Student: The site we want to bind sets a chemical puzzle. Acidic side chains sit in a loop beside a lysine and some greasy residues, and a neighbouring helix offers another lysine, another acid and a leucine. A binder has to answer both charges without wasting the greasy surface between them. The target is a pyrin domain-containing protein from Aplocheiloidei, perhaps just one domain of it, and the binder is an antibody Fv. Here are the sequences we start from.
Target: MASEQLLKTLENMSNDDFETFKWFLEKPVVEDCKPIPKCHLEDAKRTKIVTKMIESYGDNLAVKVAIEVLRKQRLNDVAEKLKKAYEGE
Starting antibody, HC variable domain then LC variable domain: VH: EVQLVQSGAEVKKPGESLKISCRGSGYTSDWYGAGWVRQMPGKGLEWMGIIYLEDSDTRYSPSFQGQVTISADKSINTAYLQWSSLKASDTAMYYCARLSIFGGKKGRLKYYWGQGTLVTVSS VL: DIQMTQSPSSLSASVGDRVTITCRASQSISFLLNWYQQKPGKTPKLLIYAADILQSGVPSRFSGSGSGTDFTLTISSLQPEDFATYYCQQTYDVGGRSFGQGTKVEIK

In silico complex, binder last:
């Protein structure tokens, strides 16, 4: 469920927005979540990023981190869609 | 298996200096940060500040900025809380709260708490 | 500085009651809120992190909800061992992880 919602979100993004998303994942966007190292992100496809996020944070926290990253890159409508889709499930 | 052991209780006079410690078990690389929490007698929990072990970035709560020094020695997996001149109002229990990546996930942090160090400051 | 306001400051309840404690932040903290339990003479114990994620080993009668500024801790059926003081803590502010004032839960 988390993997499906995360993948949907990332696959509906432009390539530029996806690269920005990866850039934010290497930053300390969420205080209690250690950023994913840049070397794990640079060549990763959308499916790999979803896997890395779930391995790093677990299902629920990975979705919460994604929502915060989307807000930081000013994709607030995408963040709200992800939040509603995950909570409705 | 994960243990945080704080230094023992202290009885001090106003104006004296003090440095208390919090040693973690396991590898230093398993620890992300070390924070300190004050609890005055009969009162609630107060966040004092934290040091991030990777880069020694140190952040203080505004109420404690300039009042204490937080530091760490990574070679012995130990964090410190330090006063240059104690006041009677510093009488409290002091907990260390350390962030660790234990639990199997590299990016997920867990809090572990020390047993507390009672500091009593009286004339 | 982000201030956390808990309510009530204390409450009395019977075994089996549903107990609700609230925490309000002075600004949005997203989901970055923890709940702790502290019994007299003991170190605080993490119950809930990220607003609604139950810590491993914590009984399922504990749950959290909320985002933004308003958060709730719920104990669905109070047990004798739940007599304690409960604290919320925001983890949104870099290094400034302030606590609420606490809520003392007493068993009738």
């Amino acid at each position: 469920m988390a993997s499906e919602q995360l993948l949907k979100t990332l696959e509906n993004m432009s390539n530029d927005d996806f690269e920005t998303f990866k850039w934010f994942l290497e930053k300390p966007v969420v205080e209690d979540c250690k950023p994913i190292p840049k070397c794990h992100l640079e060549d990763a496809k959308r499916t790999k990023i979803v896997t890395k996020m779930i391995e790093s944070y677990g299902d629920n926290l990975a979705v919460k981190v994604a929502i915060e990253v989307l807000r930081k890159q000013r994709l607030n409508d995408v963040a709200e869609k992800l939040k509603k889709a995950y909570e409705g499930e | 298996e994960v243990q945080l052991v704080q230094s023992g209780a202290e009885v001090k006079k106003p104006g004296e200096s003090l440095k208390i410690s919090c040693r973690g078990s396991g590898y230093t690389s398993d620890w992300y940060g070390a924070g300190w929490v004050r609890q005055m007698p009969g009162k609630g929990l107060e966040w004092m500040g934290i040091i991030y072990l990777e880069d020694s970035d140190t952040r203080y709560s505004p109420s404690f900025q300039g009042q204490v020094t937080i530091s760490a020695d990574k070679s012995i997996n130990t964090a410190y809380l330090q006063w240059s001149s104690l006041k009677a109002s510093d009488t409290a229990m002091y907990y260390c709260a350390r962030l660790s990546i234990f639990g199997g996930k590299k990016g997920r942090l867990k809090y572990y708490w020390g047993q507390g160090t009672l500091v009593t400051v009286s004339s | 500085d982000i201030q956390m306001t808990q309510s009530p400051s204390s409450l009395s309840a019977s075994v089996g009651d549903r107990v609700t404690i609230t925490c309000r932040a002075s600004q949005s903290i997203s989901f970055l809120l923890n709940w702790y339990q502290q019994k007299p003479g003991k170190t605080p114990k993490l119950l809930i992190y990220a607003a609604d994620i139950l810590q491993s080993g914590v009984p399922s009668r504990f749950s959290g909800s909320g985002s933004g500024t308003d958060f709730t801790l719920t104990i669905s059926s109070l047990q004798p061992e739940d007599f304690a003081t409960y604290y919320c803590q925001q983890t949104y502010d870099v290094g400034g992880r302030s606590f609420g004032q606490g809520t003392k839960v007493e068993i009738k």

Tutor: Two things first. The structures and the outcomes here all come from computation, not from measurement. And residues are numbered sequentially along each chain, not by an antibody scheme. In the starting model, HC Y52 and LC R97 address the target's E31, LC D52 pairs with its K64, and LC F31 and I53 cover the helix around K64.

Student: Let's begin with the LC substitution T91K. Isn't a positive charge what an acidic loop wants?

Tutor: T91 sits in CDR-L3, where it hydrogen-bonds to the target's D32 and rests against it. The T91K mutant ranks lower than the starting design, which stays the working design. The model gives no reliable placement for K91, so its contacts can't be read. Lysine is much longer than threonine, and perhaps that bulk outweighs the matching charge.

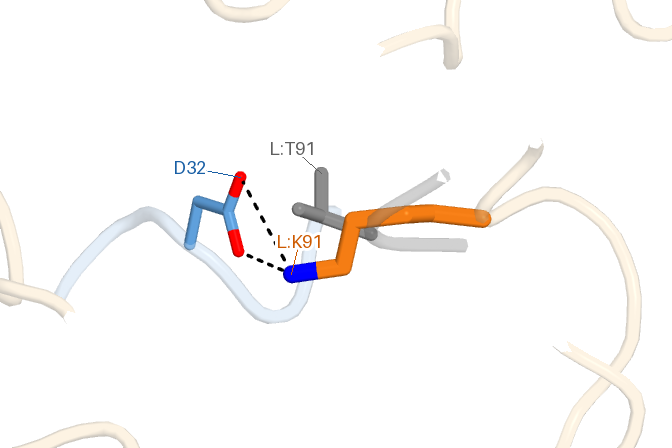
Close-up of LC T91K near target residue D32, with the old side chain in gray, the new one in orange and the target in blue. These views use one predicted model apiece and draw its polar contacts as dashes; the text counts only contacts that most of the models share.

Student: What about Y52W in the HC, one large aromatic for another?

Tutor: Y52, in CDR-H2, hydrogen-bonds to the target's E31 and also lies against it. Replacing it is predicted to diminish binding, so Y52 stays. W52 has no dependable modelled position. A plausible reason is that tryptophan lacks tyrosine's hydroxyl and is a poorer polar partner for an acid.

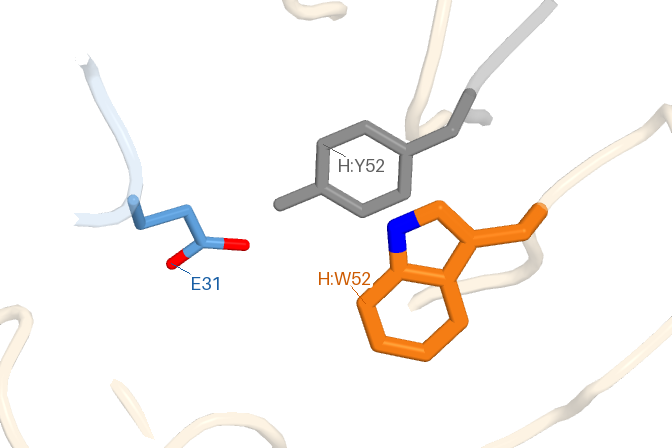
Close-up of HC Y52W near target residue E31.

Student: Next is a pair, HC I101V with LC F31P. What were those residues doing?

Tutor: I101, in CDR-H3, only grazes the target's K34. F31, in CDR-L1, does far more, lying across V30, K64 and E68. The double mutant ranks far lower, and the working design is unchanged. Neither new residue is placed reliably. Proline has no aromatic ring to spread over that surface, so the loss of F31 may matter more, but the pair doesn't separate the two effects.

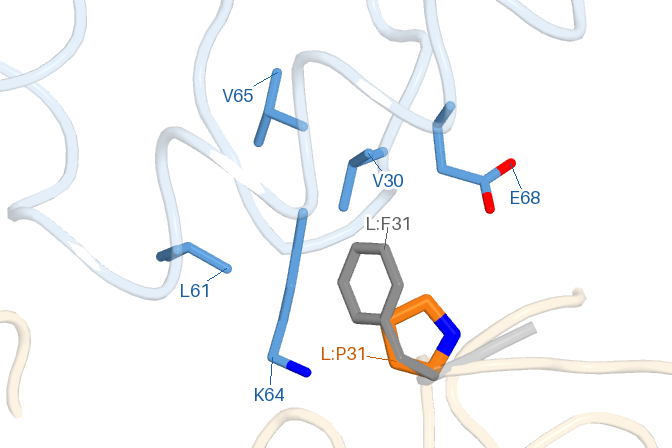
Close-up of LC F31P, laid onto the earlier design's pose, near target residues V30, L61, K64, V65 and E68.

Student: Then HC R108K together with LC D52V?

Tutor: R108, in CDR-H3, lies along the target's L61, while D52, in CDR-L2, forms a salt bridge with K64. Together the substitutions are expected to reduce affinity sharply, and they are dropped. Again there is no trustworthy pose to inspect. Valine carries no charge and can't pair with K64, whereas K108 at least stays positive. That makes D52V the likelier culprit, though the pair can't prove it.

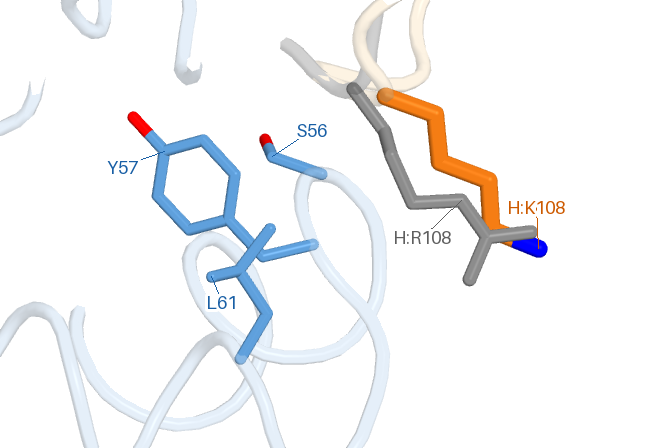
Close-up of HC R108K near target residues S56, Y57 and L61.

Student: How about HC K110Q with LC V94T?

Tutor: K110, in CDR-H3, has no lasting contact with the target, and V94, in CDR-L3, only skims E31. This double mutant ranks higher and becomes the working design. Q110 still makes no steady contact, but T94 now rests against E31, while HC Y52 gives up its packing there. A polar threonine probably suits an acid better than valine does. Still, the two substitutions came together, so the credit can't be assigned.

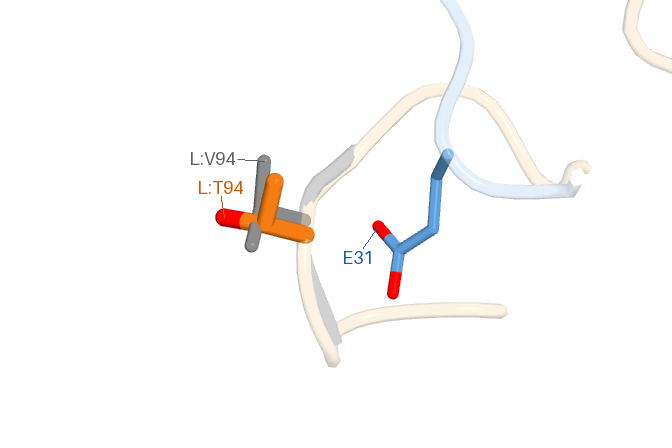
Close-up of LC V94T near target residue E31.

Student: From that new working design, the HC takes G33F and I101G. One residue grows and the other shrinks.

Tutor: G33, in CDR-H1, makes no steady contact, and I101 just brushes K34. The pair is predicted to boost binding, and both substitutions are carried forward. F33 reaches only the edge of D32, and G101 touches K34 as lightly as before. The larger changes are nearby: HC Y32 now lies against D32 and C33, and the backbone of HC G103 hydrogen-bonds to the backbone of S56. Perhaps the gain comes through these neighbours, but the pair hides which substitution matters.

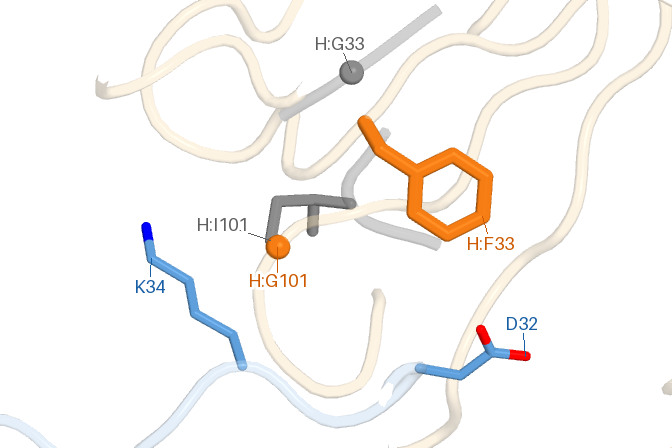
Close-up of HC I101G and G33F near target residues D32 and K34.

Student: What does HC L53D do, putting an acid in CDR-H2?

Tutor: L53 has no steady contact with the target. The mutant ranks about level with the working design, so it isn't adopted. D53 makes no steady contact either, which fits the lack of change. Two contacts elsewhere disappear, Y32 against C33 and the G103 backbone bond to S56, apparently at no clear cost.

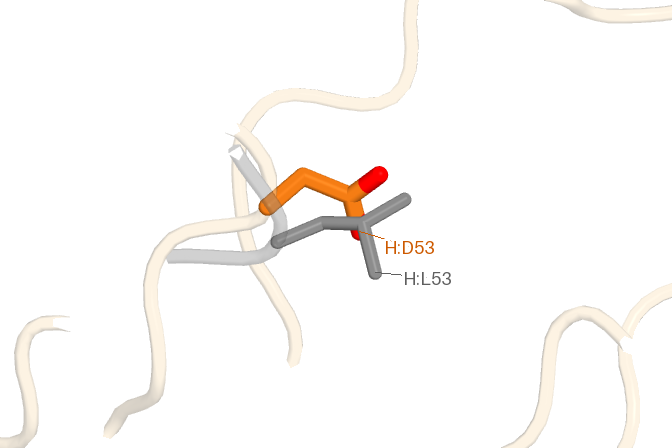
Close-up of HC L53D, with no target residue close enough to be drawn.

Student: And HC L99N, in CDR-H3?

Tutor: L99 lies against the target's D32. Here too the prediction shows essentially no difference, and L99 is kept. N99 only skims D32, and LC F31 loses its packing on V30. Asparagine is polar but neutral, so it may sit near an acid without penalty even while touching it less.

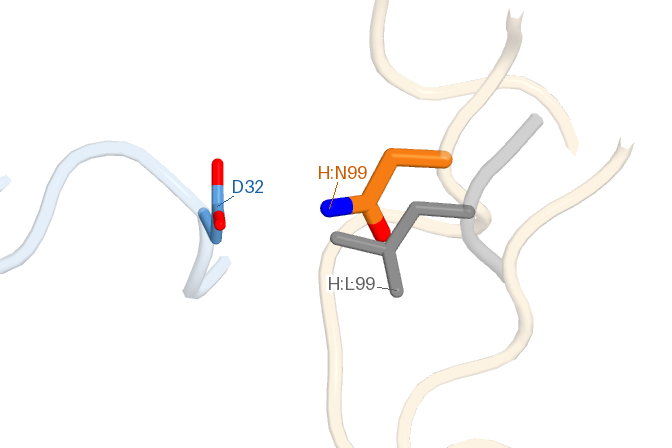
Close-up of HC L99N near target residue D32.

Student: Now the LC substitution S30F. Could a phenylalanine find more surface to cover?

Tutor: S30, in CDR-L1, hydrogen-bonds to the target's E68. The S30F mutant is expected to reduce affinity, so serine stays. F30 merely grazes E68 and R71, and phenylalanine can't replace the hydrogen bond. The same two HC contacts vanish as with L53D, which ranked level, so the loss at E68 is the likelier reason.

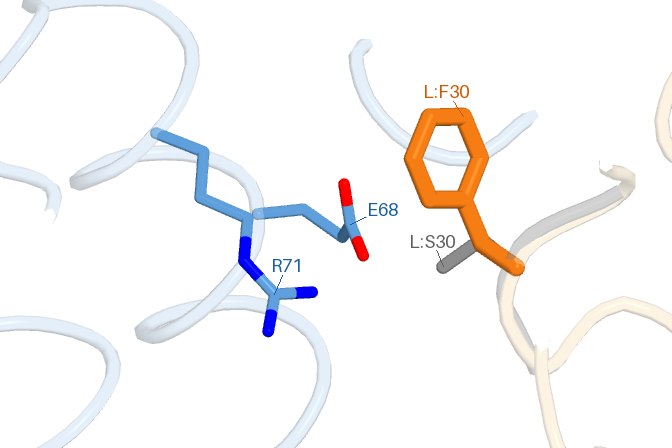
Close-up of LC S30F near target residues E68 and R71.

Student: Position 99 returns, this time as HC L99E with LC Y92S.

Tutor: L99 still lies against D32, and Y92, in CDR-L3, only brushes E31. This double mutant ranks far lower and is set aside. E99 places a negative charge close to the negative D32, while S92 brushes E31 just as Y92 did. Repulsion between like charges is the probable cause, since neutral N99 ranked level, though Y92S can't be fully excused.

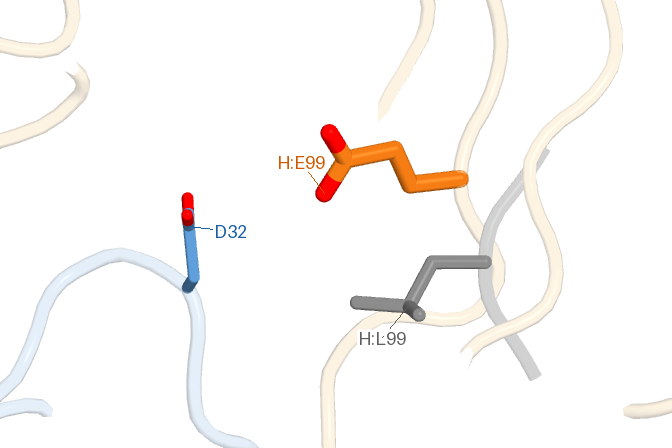
Close-up of HC L99E near target residue D32.

Student: Then surely HC L109R, a positive charge by that same acid, has a case?

Tutor: L109, in CDR-H3, lies against both D32 and L61. Yet L109R is predicted to diminish binding, and the leucine remains. On paper the contacts look richer: R109 keeps both neighbours and its side chain hydrogen-bonds to the backbone of D32, while LC L32 settles on V30 and LC T91 bonds to D32. The contacts don't explain the drop. One possibility is the cost of placing a charged group beside greasy L61.

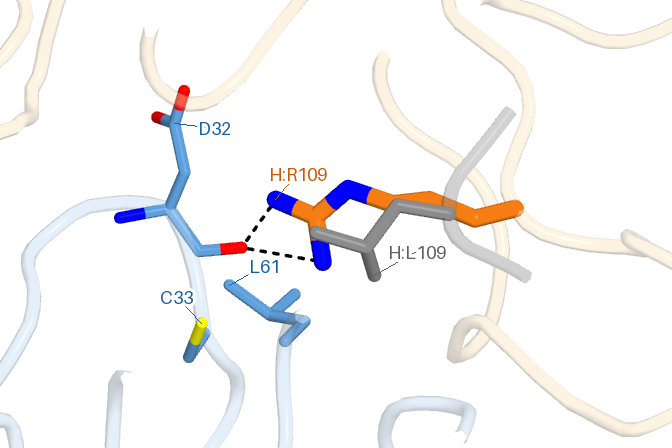
Close-up of HC L109R near target residues D32, C33 and L61.

Student: What if HC Y32 becomes isoleucine, Y32I?

Tutor: Y32, in CDR-H1, spreads over D32, C33 and K34. The Y32I mutant ranks lower, and tyrosine is retained. I32 only grazes D32, the G103 bond to S56 goes, and HC Y111 no longer lies against D32. Isoleucine is smaller and has no aromatic ring, so it probably covers this loop less well.

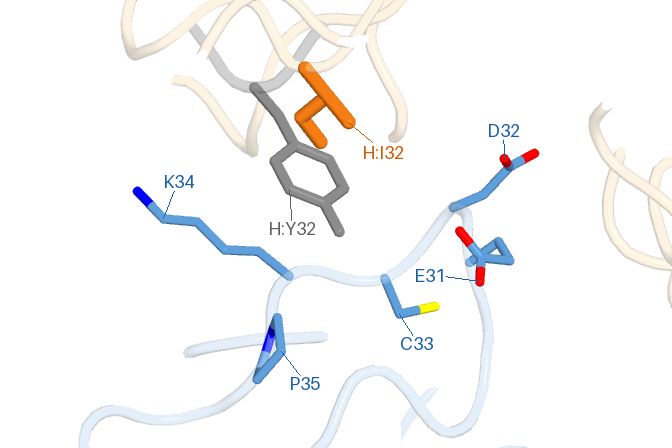
Close-up of HC Y32I near target residues E31, D32, C33, K34 and P35.

Student: Another pair: HC F102G with LC S30G.

Tutor: F102, in CDR-H3, covers K34, I36, P37 and S56, and S30 holds its hydrogen bond to E68. The double mutant is expected to reduce affinity, so neither substitution is kept. G102 retains only light touches on K34, S56 and Y57, and G30 has no steady contact. Glycine has no side chain to do either job, and the pair can't tell us which loss weighs more.

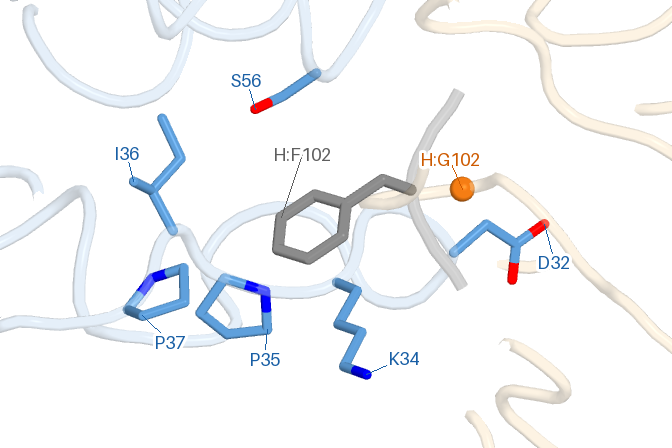
Close-up of HC F102G near target residues D32, K34, P35, I36, P37 and S56.

Student: Would LC S30Y do better, since tyrosine at least brings a hydroxyl?

Tutor: It's a fair test, because S30 still bonds to E68 in the working design. The S30Y mutant ranks far lower, and serine stays once more. Y30 has no reliable modelled position. As tyrosine keeps a hydroxyl, its size is the likelier problem, and S30F also ranked lower with a bulky ring.

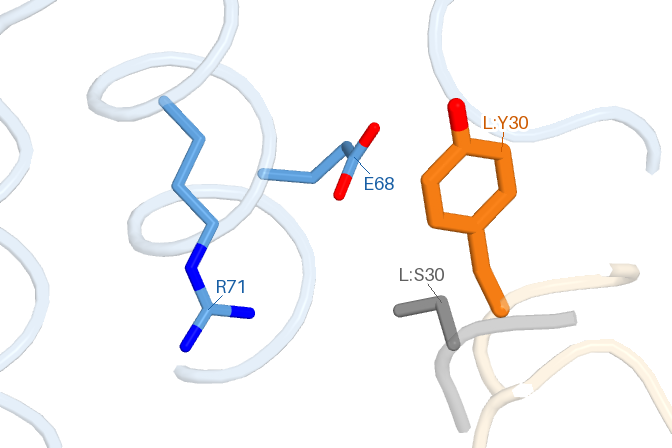
Close-up of LC S30Y near target residues E68 and R71.

Student: And LC L32S, trading a greasy residue for a small polar one?

Tutor: L32, in CDR-L1, only skims the target's V30. The substitution is predicted to boost binding, and it joins the working design. S32 skims V30 just as lightly, and HC Y32 even loses its packing on D32 and C33. The contacts don't account for this gain.

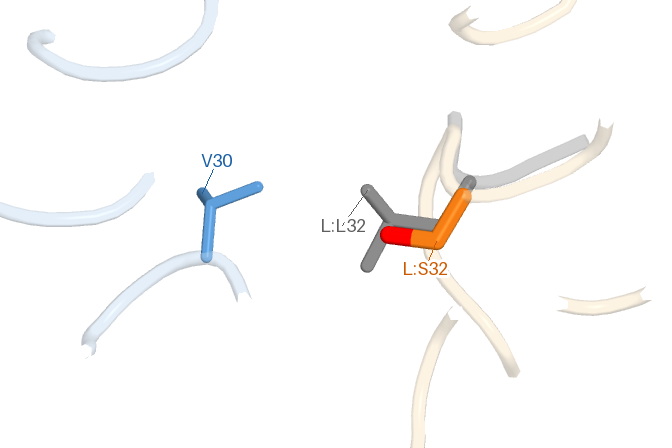
Close-up of LC L32S near target residue V30.

Student: So where does that leave us?

Tutor: With L32S included, the working design is the best of the series. It carries G33F, I101G and K110Q in the HC, and L32S and V94T in the LC. It ranks far higher than the start, though its modelled interface earns only moderate confidence.
Final antibody, HC then LC: VH: EVQLVQSGAEVKKPGESLKISCRGSGYTSDWYFAGWVRQMPGKGLEWMGIIYLEDSDTRYSPSFQGQVTISADKSINTAYLQWSSLKASDTAMYYCARLSGFGGKKGRLQYYWGQGTLVTVSS VL: DIQMTQSPSSLSASVGDRVTITCRASQSISFSLNWYQQKPGKTPKLLIYAADILQSGVPSRFSGSGSGTDFTLTISSLQPEDFATYYCQQTYDTGGRSFGQGTKVEIK

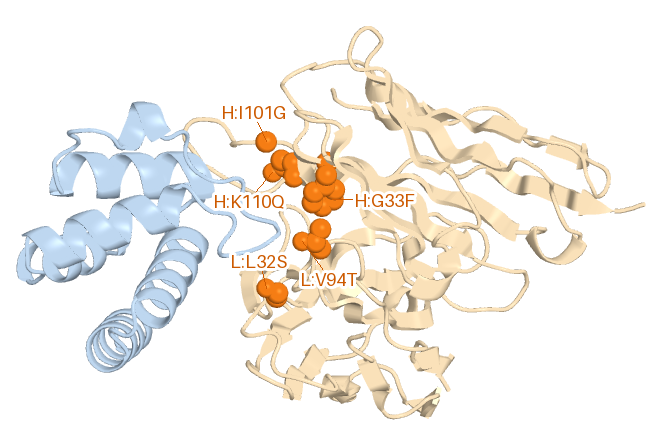
The whole final complex, with the target in pale blue, the binder in pale orange and the side chains that differ from the start as orange spheres.

Student: What, then, does this target want from a binder?

Tutor: The predictions favor three groups of contacts. Around E31 and D32, they favor polar partners and rings: HC Y52 and LC T94 hydrogen-bond to E31, HC Y111 does so to D32, HC F33 lies against D32, and LC R97 forms a salt bridge with it. HC 99 accepts leucine or asparagine, but an acid there is best avoided, with some doubt because Y92S came along. Extra positive charge is no sure remedy, as T91K and L109R both ranked lower.

Along K34 to P37, they favor broad aromatics, HC Y32 and F102, although F102 was tested only alongside S30G. On the helix, LC 30 should stay a small serine that can bond to E68, since phenylalanine and tyrosine ranked lower alone, and glycine did so in a pair. LC F31 and D52 appear to suit the surface around K64, one by its ring and the other by its charge, but both were tested only in pairs. Near L61, HC 109 is better greasy than charged.

Student: And the positions that touch little?

Tutor: They can still matter. L53D changed almost nothing, yet L32S helped without a visible new contact. So the advice is to protect the contacts that carry the interface, test its quiet edges, and treat every reason here as an inference until someone measures binding.